Student: What surface does the binder cover?

Tutor: A patch of helices, mixing hydrophobic and polar side chains, on a heme oxygenase from Hyphomonadaceae. All structures and outcomes here come from computational prediction, not measurement.

Student: The target is: MITTTEPQRSQDALRFALREETRSDHADSEAAFDRFDVTSRDGLRNFLSAQHIAIESLSEVYPDELPCGLNFDGILGELKSDISSLGGLGPLPTLAFSHMNHSLGVVYVLAGSHLGSKLLLQRVKNSAETQSVAAHAYLKNNHLPEVWKKFLSVASSQNWVDDRSAIVNSAKQTFTLFRQSADWVRREYV

The starting minibinder, 65 residues long, is: SSELYKDVTPDDVKDAKGLYNFIQKRFAELVAEAEKKGPVSDEEKDELYEEAVEDIIQVVEKALQ

Structure prediction before any mutation:
């Protein structure tokens, strides 16, 4: 009788630990971004500006490519162009973020947003105020979906038990950065 | 895929609630279909959820054409 260790359950534990242990952090960030009505030009601009603040802040801490091929340059360019097409906001800040060696949690948060971005894009394209503006590039980017596929492979390909808490912590701090970025835009422009 | 939910209109999916409802309906269909072959793990459900989202996005894109 063959009774073997099932490595895919131990490897899959990272993805589910991330989902379960960051549930409140994710919900808080989502609630902060839900205050921006992406079906209005002002709301879409504010949404994208908050995304830009968070991602620019991460790029200051991680100047090189992150795990799973995550690179900020392309999506920052898309955000900058989209925001400009909506009239722009003044200079946007960067917010404090501490460098963490276990940056797979950063990857989880950014790339895990790709399905939400696709759904937001459909709402934007179906709204009279936002369907015709040249401000859809970030939400329709192909980079984050490709990074997500690599994340799923990396998360399942080895045992993360010893690193799990640090990876979860980096995801929590990344969700917090996004919430803080949304809060900043709300205070300044809403 | 394009024949799936072909009667969907732009008004049906113009807000988050409409999109969510179609995704949940499609997800339930995929899970039920997979359960005919045996128990479906949480990992398989995550994969089926992503498939449901992709299916509904294709439906919406065709409805907006």
């Amino acid at each position: 009788m063959i009774t073997t260790t099932e490595p895919q359950r131990s490897q899959d534990a990272l993805r589910f630990a991330l989902r379960e242990e960051t549930r409140s952090d994710h919900a808080d960030s989502e609630a902060a971004f839900d205050r921006f009505d992406v079906t209005s030009r002002d709301g879409l601009r504010n949404f994208l500006s908050a995304q830009h603040i968070a991602i620019e802040s991460l790029s200051e801490v991680y100047p090189d490519e992150l795990p799973c091929g995550l690179n900020f340059d392309g999506i920052l360019g898309e955000l900058k162009s989209d925001i400009s097409s909506l009239g722009g906001l003044g200079p946007l800040p960067t917010l404090a973020f501490s460098h963490m060696n276990h940056s797979l949690g950063v990857v989880y948060v950014l790339a895990g947003s790709h399905l939400g971005s696709k759904l937001l894009l459909q709402r934007v394209k179906n709204s009279a105020e936002t369907q015709s503006v040249a401000a859809h590039a970030y939400l329709k980017n192909n980079h984050l979906p490709e990074v997500w596929k690599k994340f799923l492979s990396v998360a399942s390909s080895q045992n993360w038990v010893d690193d799990r808490s640090a990876i979860v912590n980096s995801a929590k701090q990344t969700f917090t950065l996004f919430r803080q970025s949304a809060d900043w835009v709300r205070r300044e422009y809403v | 895929s394009s024949e799936l939910y072909k009667d969907v209109t732009p008004d049906d999916v113009k807000d988050a609630k409409g999109l969510y409802n179609f995704i949940q309906k499609r997800f339930a269909e995929l899970v039920a279909e997979a359960e005919k072959k045996g128990p479906v793990s949480d990992e398989e459900k995550d994969e089926l959820y992503e498939e449901a989202v992709e299916d509904i996005i294709q439906v919406v894109e065709k409805a907006l054409q």

Is the K14R/D15Y/D46E/L64E candidate predicted to bind the target more weakly than the start, or more strongly?

Tutor: More weakly, the predictions say. The replacements fall in binder helices 2 and 4 and the loop at 15. Neither design docks convincingly, so contacts cannot explain it.

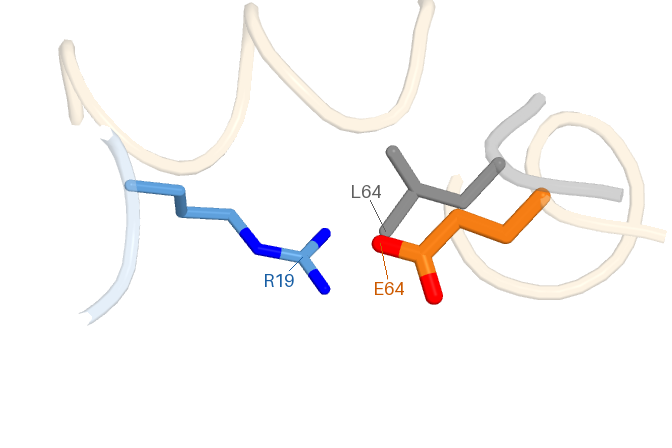
L64E near target R19, the old binder laid onto the new pose, with old side chains gray, new ones orange and target residues blue. These views use one predicted model apiece and draw its polar contacts as dashes; only those that persist from model to model count as bonds in the text.

Student: Is P10T/D46E/E54A/E61M, in helices 2 and 4, expected to bind less well than the running best?

Tutor: Yes, it is predicted to, again without a reliable pose. The start stays.

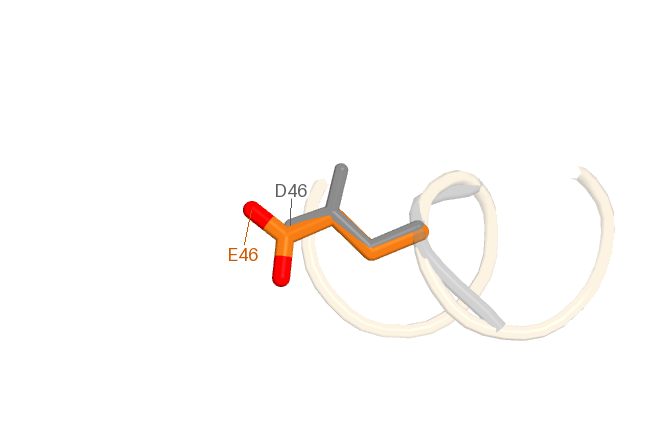
D46E, the old binder laid onto the new pose, with no target residue close enough to draw.

Student: Does A16L/Y20M, in helix 3, reduce modelled affinity?

Tutor: No, predicted affinity is about unchanged. The pose remains uncertain, and neither replacement is kept.

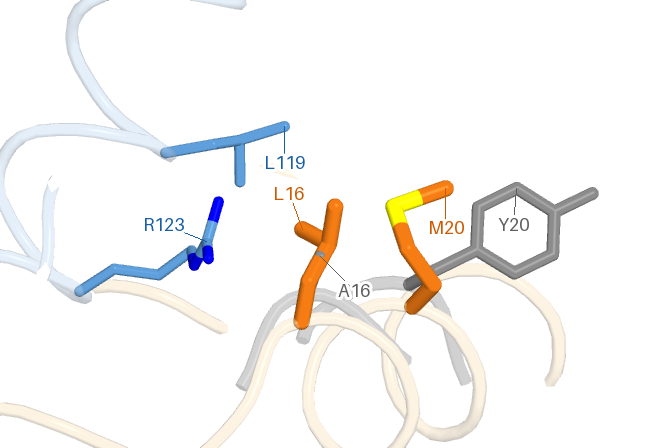
A16L/Y20M with target L119 and R123.

Student: Does Y20M/I23V, in the same helix, reduce computed binding?

Tutor: No, it increases predicted binding and becomes the running best. A credible pose appears, with binder M20 and V23 grazing target L119. Smaller side chains may let the helix settle against that leucine, though neither replacement is tested alone.

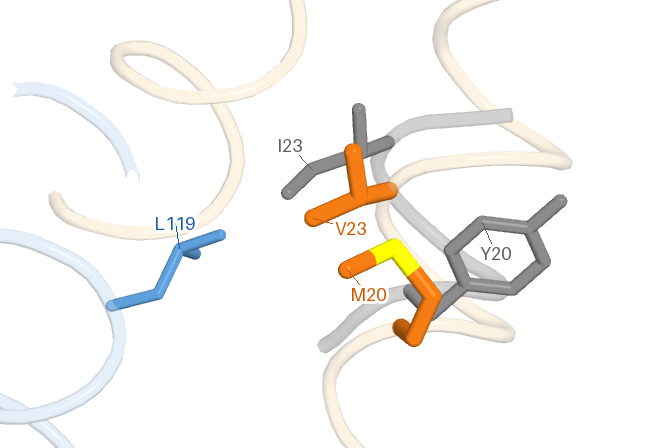
Y20M/I23V with target L119.

Student: Can A16E/I57W be regarded as beneficial?

Tutor: No, it is predicted to be very detrimental. Binder A16 rests on target R123, and I57, in helix 4, on target K118 and Q122. With the added charge and bulk, no dependable pose remains.

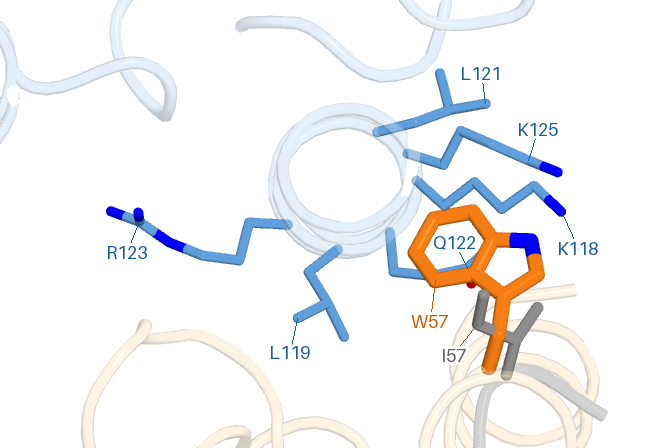
I57W laid onto the earlier pose, with target K118, L119, Q122 and R123.

Student: Is I57Y alone an upgrade?

Tutor: No, a predicted downgrade. Isoleucine's packing against target K118 and Q122 gives way to an uncertain pose, suggesting an aromatic ring fits poorly here.

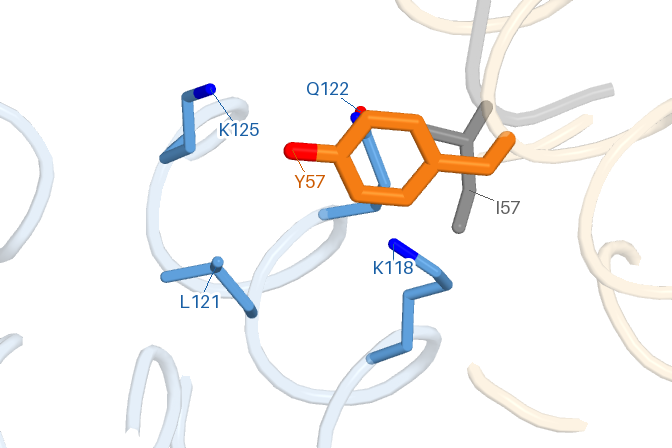
I57Y with target K118, L121, Q122 and K125.

Student: Would D46E/I57F be expected to bind more weakly or more strongly?

Tutor: Far more weakly, by the predictions. Binder D46, in helix 4, forms salt bridges with target R15 and R19. Glutamate keeps the charge but is longer, and 57 again gets a ring. Either could explain why the docking becomes unreliable.

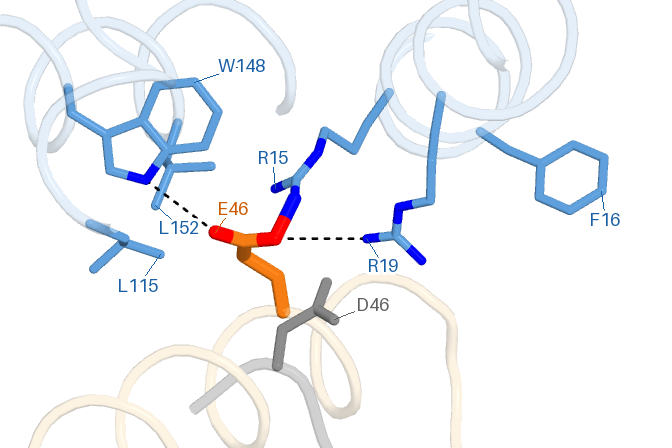
D46E with target R15, F16 and R19.

Student: Is D15T/A16L expected to bind less well than the running best?

Tutor: No, it is predicted to bind far better, and both replacements are kept. The pose shifts. Binder 15 and 16 leave target R123: T15 packs against target D34, while L16 nestles against E30, G116 and L120. The backbones of binder L16 and K17 hydrogen-bond to D34, and those of V13 and K14 to R123. Binder E61 loses its bonds to target Q122 and K125.

Removing a negative charge near D34 and adding hydrophobic packing both plausibly help. A16L brought no gain earlier alongside Y20M, so context seems to matter.

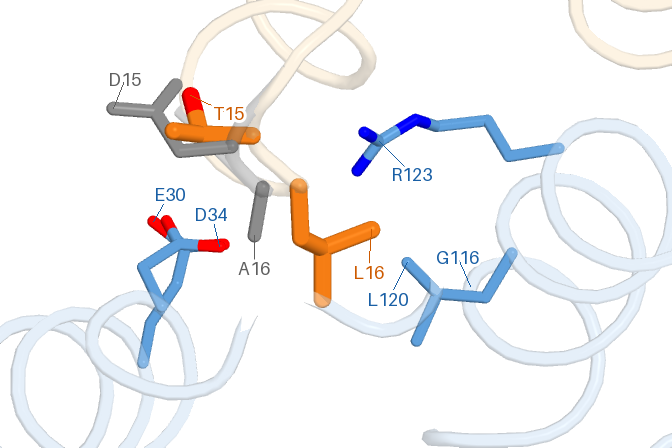
D15T/A16L with target E30, D34, G116, L120 and R123, the old binder laid onto the new pose.

Student: Does L16F/K17L/E50M/V53I, in helices 3 and 4, reduce modelled affinity?

Tutor: Yes, predicted affinity falls sharply, and the pose becomes uncertain. Binder L16 and K17 hold the D34 region, V53 lies on target L115 and L119, and E50 has no stable partner. Enlarging 16 or 53 may crowd the interface, but the culprit isn't isolated.

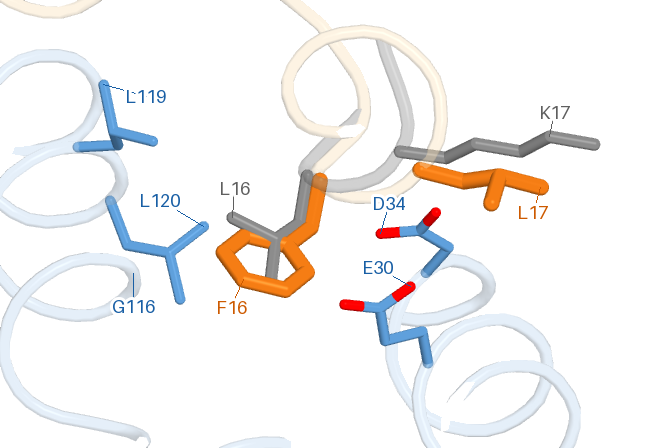
L16F/K17L with target E30, D34, G116 and L120.

Student: Does Q24E/E51Q/I57A/E61K, in those same helices, reduce computed binding?

Tutor: No, predicted binding rises, making this the running best. Binder E24, in helix 3, gains a salt bridge to target R19 that neutral glutamine couldn't make. A57 gives up isoleucine's packing and just brushes target L119 and Q122. Position 61 still skims Q122, and 51 stays unengaged. Binder D46 gains packing on target L152, while binder L19 and V23 lose theirs on R123 and L119, respectively. The salt bridge is an attractive explanation, but credit belongs to the set.

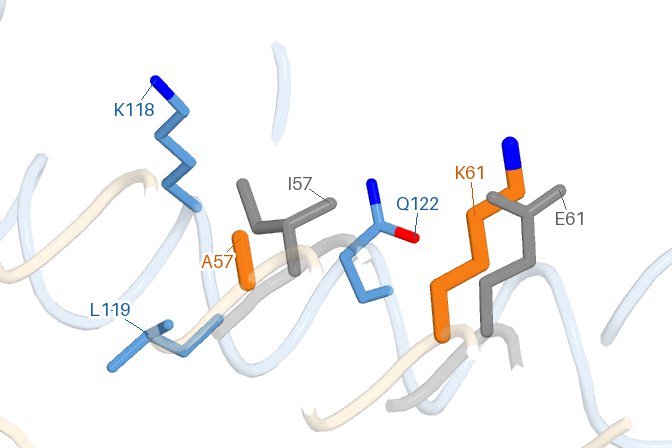
I57A/E61K with target K118, L119 and Q122.

Student: Can V23L be regarded as beneficial?

Tutor: No, it is computed to be strongly detrimental. Valine lightly touches target L119, whereas leucine makes no lasting contact. That small loss hardly explains it; perhaps the larger side chain disturbs how the binder's helices pack.

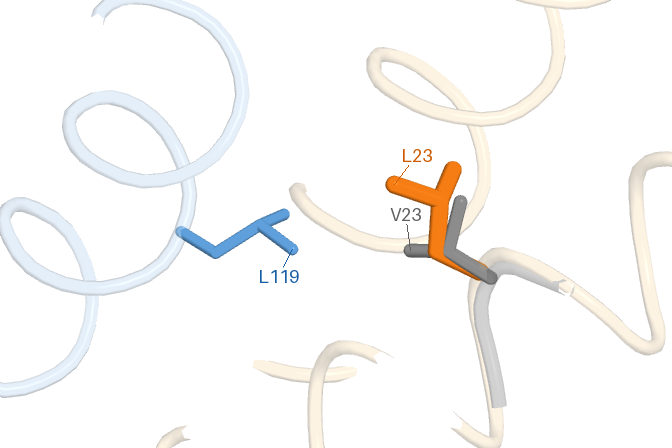
V23L with target L119.

Student: Is A63V, near the end of helix 4, an upgrade?

Tutor: Yes, a predicted upgrade, and it is carried forward. Neither side chain steadily contacts the target, but binder E50 gains a hydrogen bond to target W148. The effect is presumably indirect.

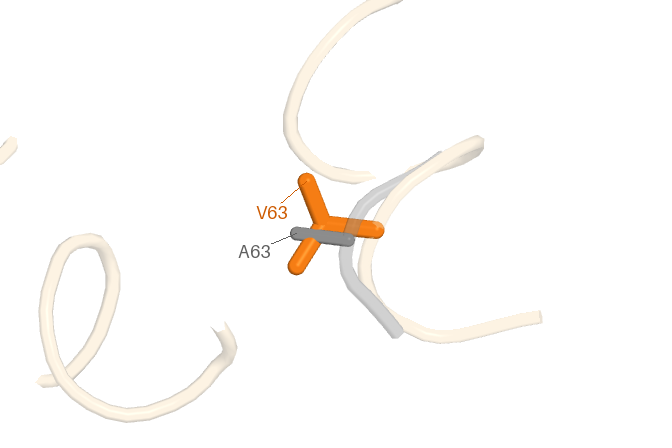
A63V, with no target residue close enough to draw.

Student: Is K14W/L19Q/D46W/V60Q predicted to bind more weakly or more strongly?

Tutor: Much more weakly, as modelled, with no trustworthy pose. All of these binder residues contact the target: K14's backbone bonds to R123, L19 packs on L119, V60 on Q122, and D46 pairs with R15 beside F16 and L152. Losing a charge and making hydrophobic contacts polar could each hurt.

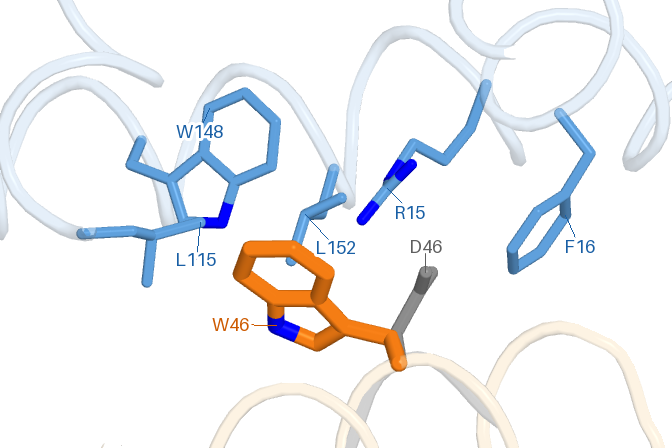
D46W laid onto the earlier pose, with target R15, F16 and L152.

Student: Is D11E/K17A expected to bind less well than the running best?

Tutor: No, about as well in the predictions, so it isn't adopted. Binder 11, in helix 2, stays off the interface, and M20 picks up packing on target E30. Position 17 still bonds to target D34, through its backbone, which alanine also provides.

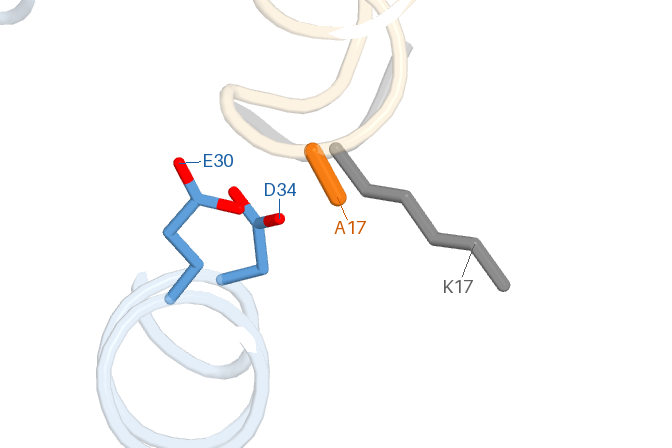
K17A with target E30 and D34.

Student: Does K17A/E29K reduce predicted affinity?

Tutor: No, modelled affinity holds, and the running best stays. The backbone bond to target D34 persists, and binder 29, in helix 3, has no steady partner with either charge.

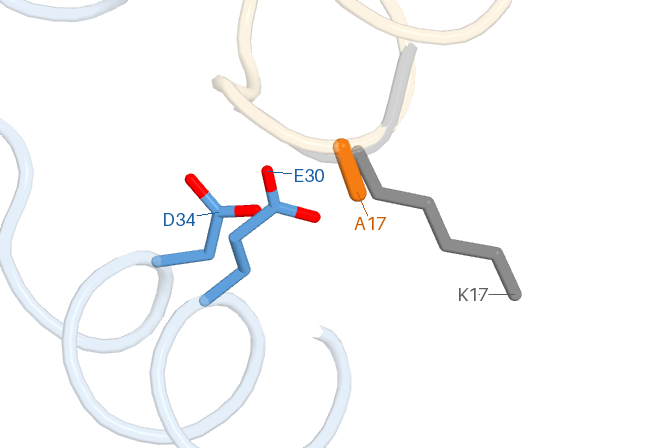
K17A with target E30 and D34.

Student: Does K17A/F22L reduce computed binding?

Tutor: No, predicted binding is again similar, and nothing is kept. Binder 22, also in helix 3, stays clear of the target, and M20 again reaches target E30. The D34 bond survives, so the lysine side chain at 17 looks dispensable.

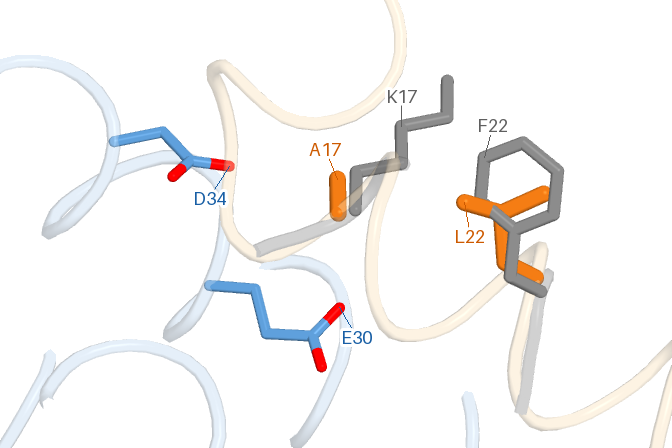
K17A/F22L with target E30 and D34.

Student: Can D46F/A57Y be regarded as beneficial?

Tutor: No, it is predicted to be severely detrimental. Binder F46 packs on target R15 and L152 but loses the salt bridge and the F16 contact. Y57 packs on and hydrogen-bonds to target Q122, yet the candidate still loses, as does every candidate with a ring at 57. The lost charge may contribute too.

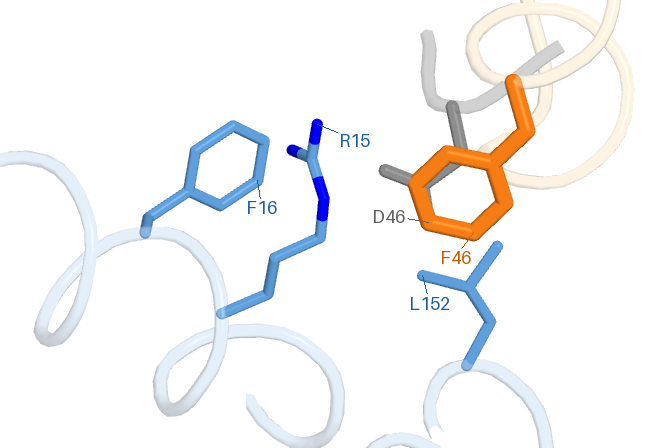
D46F with target R15, F16 and L152.

Student: Which design is best overall?

Tutor: The one carrying D15T/A16L/Y20M/I23V/Q24E/E51Q/I57A/E61K/A63V, with a confidently modelled interface and far better predicted binding than the start: SSELYKDVTPDDVKTLKGLMNFVEKRFAELVAEAEKKGPVSDEEKDELYEQAVEDIAQVVKKVLQ

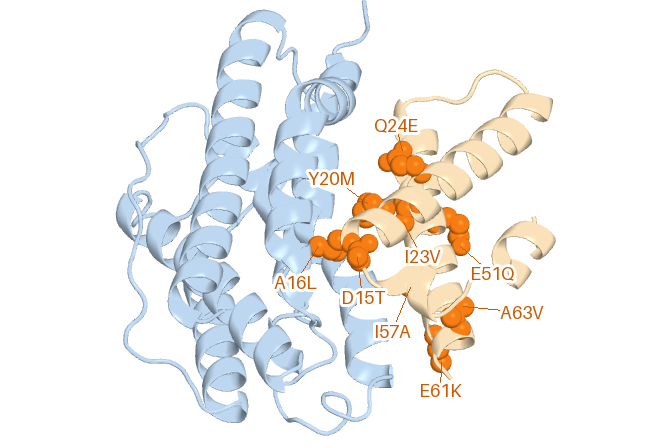
The final complex, target pale blue and binder pale orange, with side chains that differ from the start as orange spheres.

Student: So what does this target want from a binder?

Tutor: The predictions favor hydrophobic packing bordered by polar bonds. Binder L16 covers target L120, while L19, Y49, V53 and I56 cover the L115 and L119 patch. V60 and L64 extend the packing to target Q122, R123 and N126, and D42 and K45 lean on F16.

Around that, they favor acidic side chains at binder 24, 46 and 54, facing target R19, R15 and K118, and E50 bonding to W148. The binder backbone at 13, 14, 16 and 17 holds target R123 and D34, with threonine at 15 beside D34. They also favor valine at 23 and 63.

They disfavor aromatic rings at 57 and leucine at 23. Replacing D46, enlarging L16 or V53, and making L19 or V60 polar also look risky, though those replacements appear only in combinations.